Mutational analysis of a nanobody designed against a DUF3489 domain

The starting design is a 126-residue nanobody that sits against a helix and neighbouring loops of a bacterial DUF3489 domain-containing protein. All structures and binding outcomes described here are computed predictions, not measurements.

Target sequence: MTTPQTKKQTPKTETKADMPKITKKALVQSLLEAEKGVTIEGIAKQTNWQNHTVRGHLSTMKKNNIVITSERIDGERRYFIKK

Starting nanobody: QVQLVESGGALVQPGGSLRLSCAASGFTVRYSAMRWYRQAPGKEREWVAAILPFSDYTTYEDSVKGRFTISRDDARNTVYLQMNSLKPEDTAVYYCAARRVTILNGNLIILGDDHWGQGTQVTVSS

Computed backbone of the complex, before any changes:
Amino acid sequence: MTTPQTKKQTPKTETKADMPKITKKALVQSLLEAEKGVTIEGIAKQTNWQNHTVRGHLSTMKKNNIVITSERIDGERRYFIKK
Amino acid sequence: QVQLVESGGALVQPGGSLRLSCAASGFTVRYSAMRWYRQAPGKEREWVAAILPFSDYTTYEDSVKGRFTISRDDARNTVYLQMNSLKPEDTAVYYCAARRVTILNGNLIILGDDHWGQGTQVTVSS
Repeated sequence: MTTPQTKKQTPKTETKADMPKITKKALVQSLLEAEKGVTIEGIAKQTNWQNHTVRGHLSTMKKNNIVITSERIDGERRYFIKK
Repeated sequence: QVQLVESGGALVQPGGSLRLSCAASGFTVRYSAMRWYRQAPGKEREWVAAILPFSDYTTYEDSVKGRFTISRDDARNTVYLQMNSLKPEDTAVYYCAARRVTILNGNLIILGDDHWGQGTQVTVSS
């Protein structure tokens, strides 16, 4: 009787199906931590949210004592999370 | 073992183009904040570009915006810096850096210190 002893080897290639699923909340946090910040439109594009949903989410973060500042850079309002 | 290996640095004429590669092993580039830095002789290392984890969001230092493009190939676990319209002031050693993260209860958590490659030399000269 032969028993397979090494069938637990993983393939060298991974697919996108093996990647962790990021929440929209964590994605927004990552975007706000960018060196040059992020616009409302930038968040909307990455989350597939409408602009009003993005603004509502930022408002909720502020109510939960997360410091978010903004600055006009090159004619655009960019948002930053303060750490 | 975490490793980053930059390649593609060369001598080019002003106005030329170059693509740098940063091949990673021991971690997944999509789960990391990946950055390019550069250091010219006698100057401090400066940030150039970043691509954020779990996204296609990119940011650039002002002097390279519109000329340089950072990108990521998840299948090859490699990050690129496409450099167009090169100028003599772009002459530097270019470094790839990785800040690994994970997600815990919906938050991004940094997994230790940044990892750095050895650098690749870019020289823009007539």

Numbering is sequential along each chain. In CDR2, L52 and Y57 cover target L31 and A34, and F54 rests on target I22. Nanobody R35 and D62 form salt bridges with target E35 and K36, respectively, and framework W47 lies against both target residues. In CDR1, Y31 meets target M19, while I103 and L108 of CDR3 reach target I22 and S30. All mutations are in the nanobody, and each variant is built from and compared with the best design so far, the incumbent.

The F54L variant is less likely to bind, by the model, than the starting design. It cannot be placed reliably on the target, which suggests that leucine is a poor substitute for the broad aromatic ring against target I22.

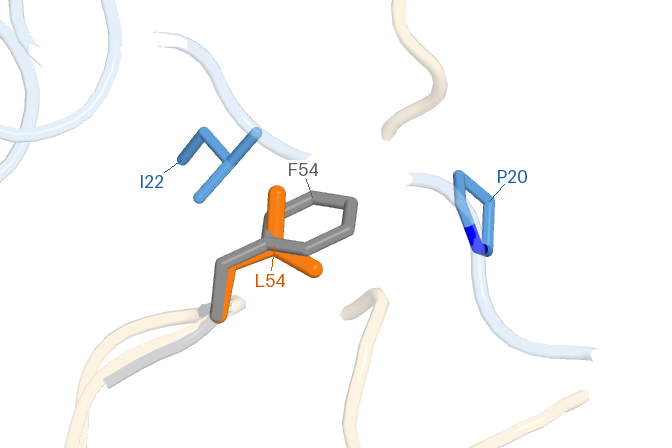
F54L is overlaid on the incumbent's pose, with the old side chain in gray, the new one in orange and target P20 and I22 in blue. Here and below, any dashes link polar atoms that lie close in one sampled model; a bond that most other predictions lack is treated as absent in the text.

N107G leaves predicted binding about the same. The CDR3 asparagine has no stable partner, and glycine only grazes target A26. Elsewhere, nanobody D56 and I103 gain contacts with target Q46 and P20, perhaps offset by nanobody D62 nearing the similarly charged target D74. The mutation is not kept.

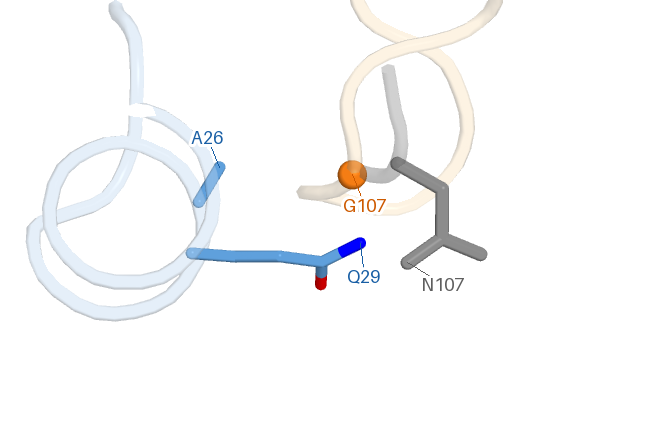
N107G is shown with target A26 and Q29.

With L52T, the nanobody is expected to bind about as well as before, and the starting design stays. The shorter threonine only skims target S30, L31 and A34, so leucine's closer packing on the latter two appears to contribute little.

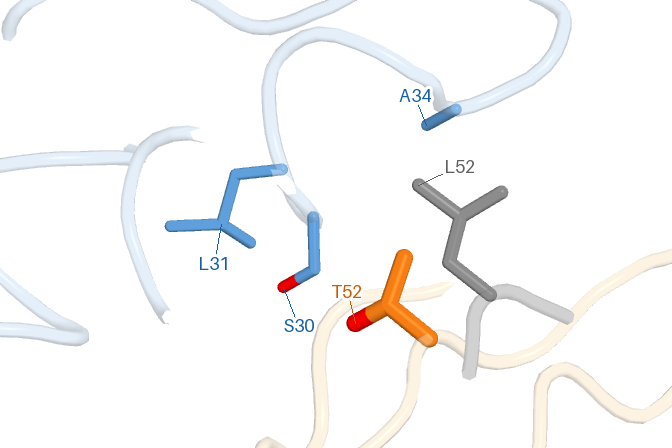
L52T is shown with target S30, L31 and A34.

L52Q is expected to be a much stronger binder and becomes the incumbent. Glutamine gives up leucine's contact with target L31, stays against A34 and hydrogen-bonds to the backbone of S30. Nanobody P53 also settles on target S30, and N107 bonds to target K25. An amide able to reach the helix backbone plausibly anchors CDR2 better than hydrophobic contact alone.

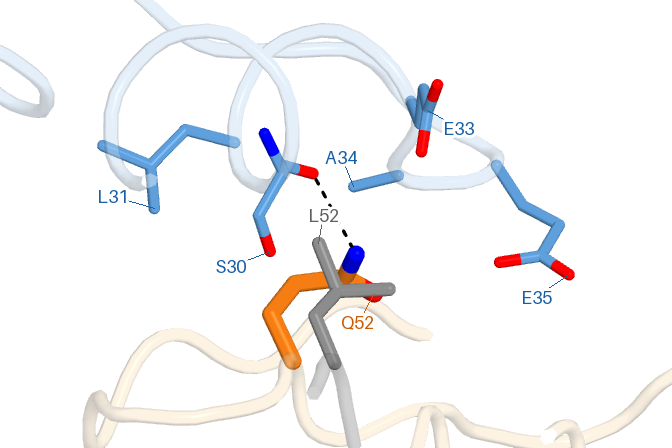
L52Q is shown with target S30, L31, E33, A34 and E35.

Q52S+T102M+G106Q is far less likely to bind, by the model, and has no dependable pose. In the incumbent, Q52 bonds to target S30, T102 lies on target M19, and the G106 backbone bonds to target T23. Serine may be too short, or glutamine may crowd CDR3, but the effects cannot be separated.

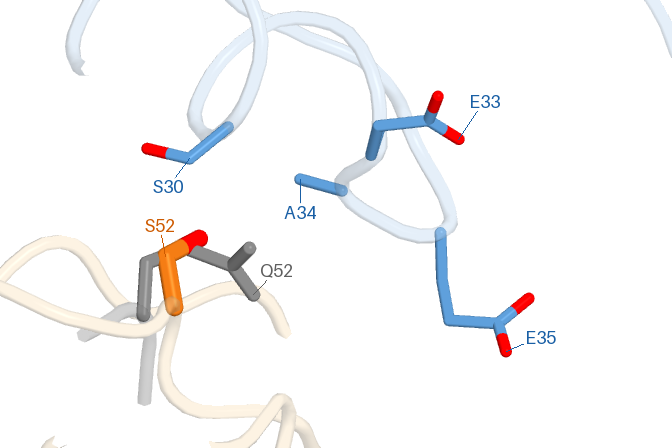
Q52S is shown with target S30, E33, A34 and E35.

Y31A makes little difference to predicted binding and is not adopted. Alanine loses the ring's contact with target M19, while nanobody Q52 gains a further hydrogen bond to target S30. The M19 contact seems dispensable in this background.

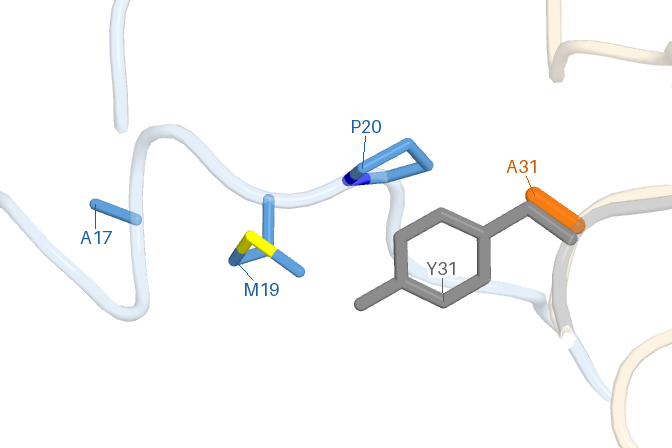
Y31A is shown with target A17, M19 and P20.

Q52N yields a weaker expected binder. Asparagine still bonds to the backbone of target S30 but no longer lies against A34, and nanobody P53 loses its packing on S30. The hydrogen bond alone therefore seems insufficient: glutamine's extra methylene probably lets it bond and pack at once.

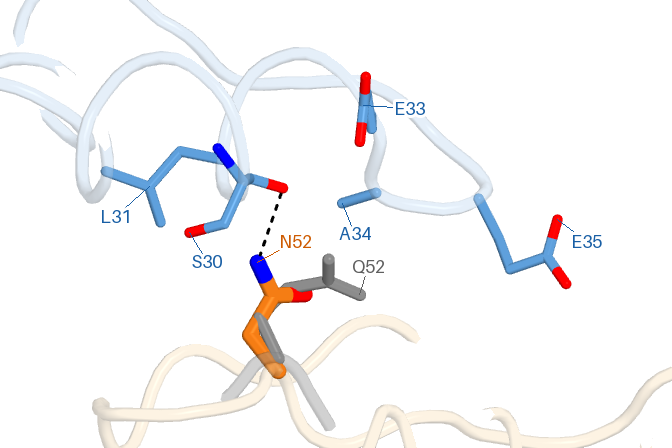
Q52N is shown with target S30, L31, E33, A34 and E35.

P53A+D56T+I103V is more likely to bind, by the model, and all three mutations are carried forward. Proline's packing on target S30 gives way to a hydrogen bond from the alanine backbone, which has the NH that proline lacks. Where D56 only brushed target Q46, threonine bonds to it through both backbone and side chain. Position 103 moves from target P20 and I22 to A26, while nanobody Q52 adds target L31 and N107 adds target Q29. This variant alone cannot apportion the gain.

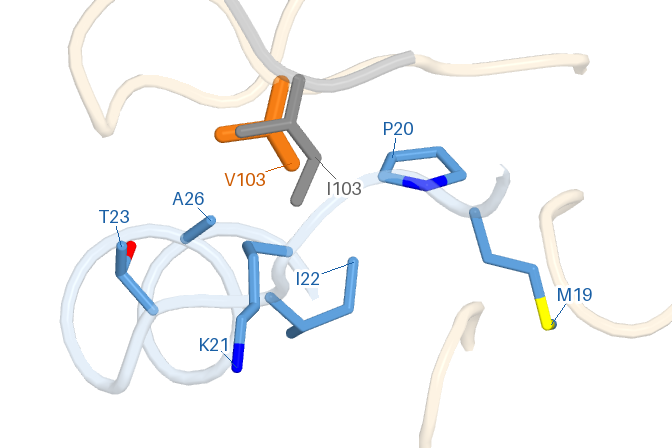
I103V is shown with target M19 through T23 and A26.

S32A is expected to strengthen binding and joins the incumbent. Neither serine nor alanine at this CDR1 position holds a contact with the target, so the effect is presumably indirect. Neighbouring Y31 now bonds to the backbone of target P20 and lies against I22, and nanobody F54 reaches target L27. Removing the hydroxyl may let the loops settle differently.

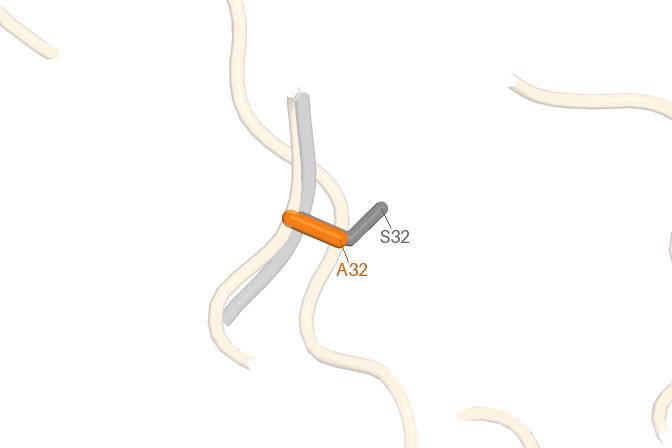
S32A is shown, with no target residue near enough to draw.

For F54V+R99D+L108K, the model makes binding far less likely and finds no reliable placement. R99D could in principle relieve repulsion from target K83. However, F54V removes the ring from target I22, A26 and L27, and L108K puts a charge where leucine lay along target A26, Q29 and S30. Lost hydrophobic packing is a likely cause, though no single mutation can be blamed.

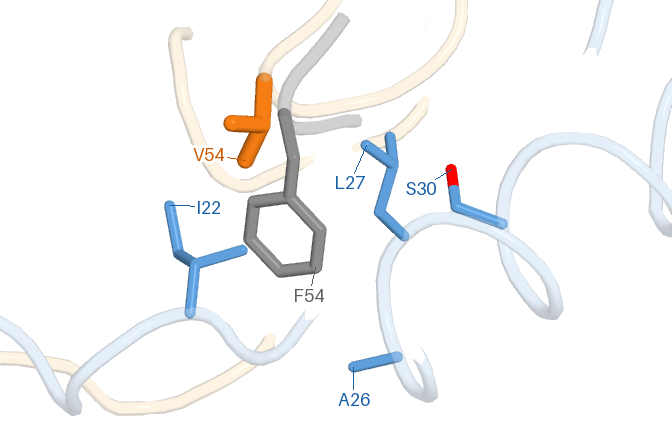
F54V is overlaid on the incumbent's pose beside target I22, A26, L27 and S30.

T28W is expected to be neither a stronger nor a weaker binder and is set aside. Threonine hardly reaches target M19, whereas tryptophan spreads over target E14, T15 and M19 and bonds to the E14 backbone. This lysine- and threonine-rich N-terminal stretch may be too flexible to reward added contact.

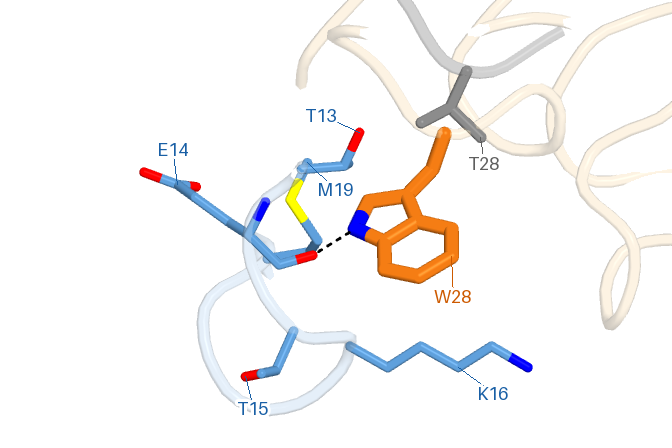
T28W is shown with target T13 through K16 and M19.

The reversion T56D is less likely to bind, by the model. The backbone hydrogen bond to target Q46 survives, but the side-chain bond disappears, as does the contact of nanobody F54 with target L27. Tested alone, position 56 thus matters, plausibly because threonine offers a well-placed hydroxyl.

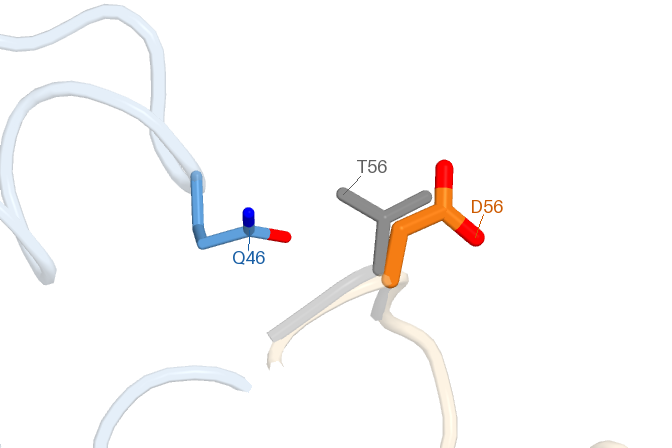
T56D is shown with target Q46.

T59Q leaves the modelled likelihood of binding essentially unchanged, so threonine stays. Glutamine keeps the packing on target K36 and bonds to the backbone of target E35, K36 and G37, while nanobody W47 gains a bond to E35. These bonds may do little more than replace those the loop makes with water.

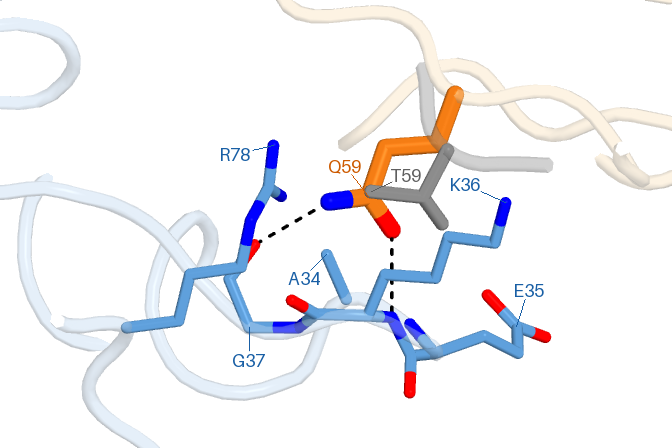
T59Q is shown with target A34 through G37 and R78.

Y31W+F54R+Y57T is expected to be a far weaker binder, with no trustworthy pose. Tryptophan replaces the tyrosine bonded to target P20, and arginine brings charge to the nonpolar patch of target I22, A26 and L27. Threonine is probably too small to replace Y57, which spans target L31, A34, V38 and Q46 and bonds to the G37 backbone. Any of these could contribute.

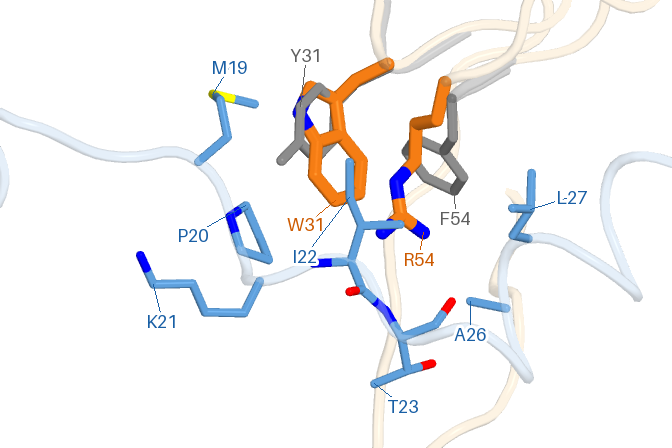
Y31W and F54R are overlaid on the incumbent's pose beside target M19 through T23, A26 and L27.

With T28V+T56S+N107V, binding is much less likely, by the model. V28 rests on target M19 and S56 preserves the bonding to target Q46, but V107 cannot reproduce asparagine's hydrogen bonds to target K25 and Q29. The nanobody shifts, parting F54 from target L27 and breaking the backbone bond between G106 and target A26. The contacts implicate N107V without isolating it; the neutral N107G result dates from before those asparagine bonds formed.

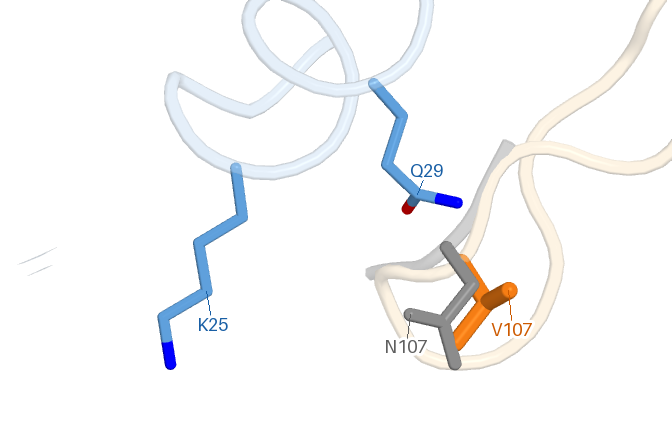
N107V is shown with target K25 and Q29.

Q52T+F54Y+T59N gives a much weaker expected binder. T52 retains only target A34, losing L31 and the S30 backbone bond, and Y54 retains only target I22. N59 adds a bond to the backbone of target K36. In the altered pose, nanobody V103 gains target I22, but Y31 loses its bond to target P20 and G106 its bond to target A26. The loss fits the earlier advantage of glutamine at 52, although the other mutations may share responsibility.

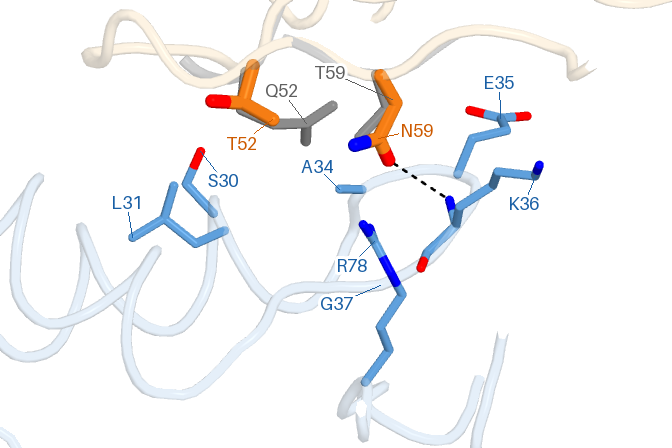
Q52T and T59N are shown with target S30, L31, A34 through G37 and R78.

Y31F is about as likely to bind as the incumbent, by the model, and is not retained. Phenylalanine covers target M19, P20 and I22 as tyrosine does, so the lost hydroxyl bond to the P20 backbone appears to matter little.

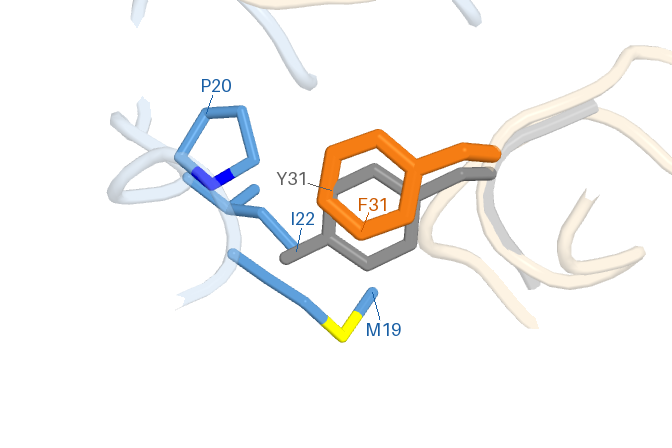
Y31F is shown with target M19, P20 and I22.

The best design overall is S32A+L52Q+P53A+D56T+I103V. Its interface is confidently predicted, and it is expected to be a much stronger binder than the starting design.

Final nanobody: QVQLVESGGALVQPGGSLRLSCAASGFTVRYAAMRWYRQAPGKEREWVAAIQAFSTYTTYEDSVKGRFTISRDDARNTVYLQMNSLKPEDTAVYYCAARRVTVLNGNLIILGDDHWGQGTQVTVSS

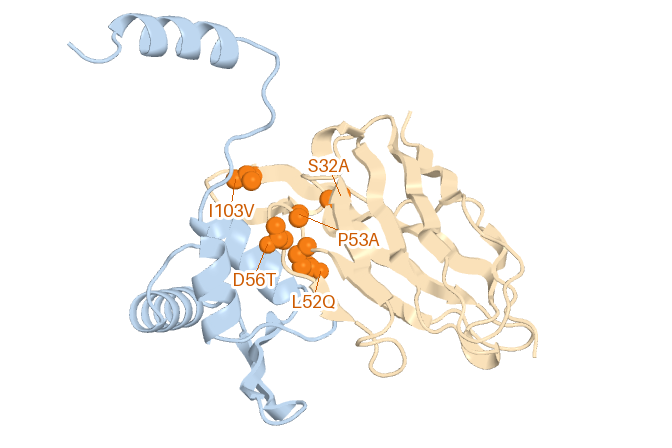
The final complex is shown with the target in pale blue, the nanobody in pale orange and the side chains that differ from the start as orange spheres.

Against this target, the predictions favor a CDR2 that combines well-placed hydrogen bonds with aromatic packing. The clearest preferences are glutamine at 52, long enough to bond to the target S30 backbone while covering A34; phenylalanine at 54, on target I22, A26 and L27; and threonine at 56, facing target Q46. Alanine at 32 appears to help indirectly. Support for nanobody A53, Y57, V103, G106, N107 and L108 comes only from combined mutations and modelled contacts, which suggest small residues at 53 and 106, an aromatic at 57, nonpolar side chains at 103 and 108, and a polar amide at 107. The salt bridges to target E35 and K36 are present in both the starting and final designs but are untested.

The predictions disfavor shortening Q52, replacing the F54 ring and returning aspartate to position 56. Less certainly, they argue against charge on the hydrophobic contacts and against removing the hydrogen bonds between CDR3 and the target helix. Extra contacts from nanobody positions 28 and 59 bring no predicted gain, and position 31 tolerates the single substitutions tried.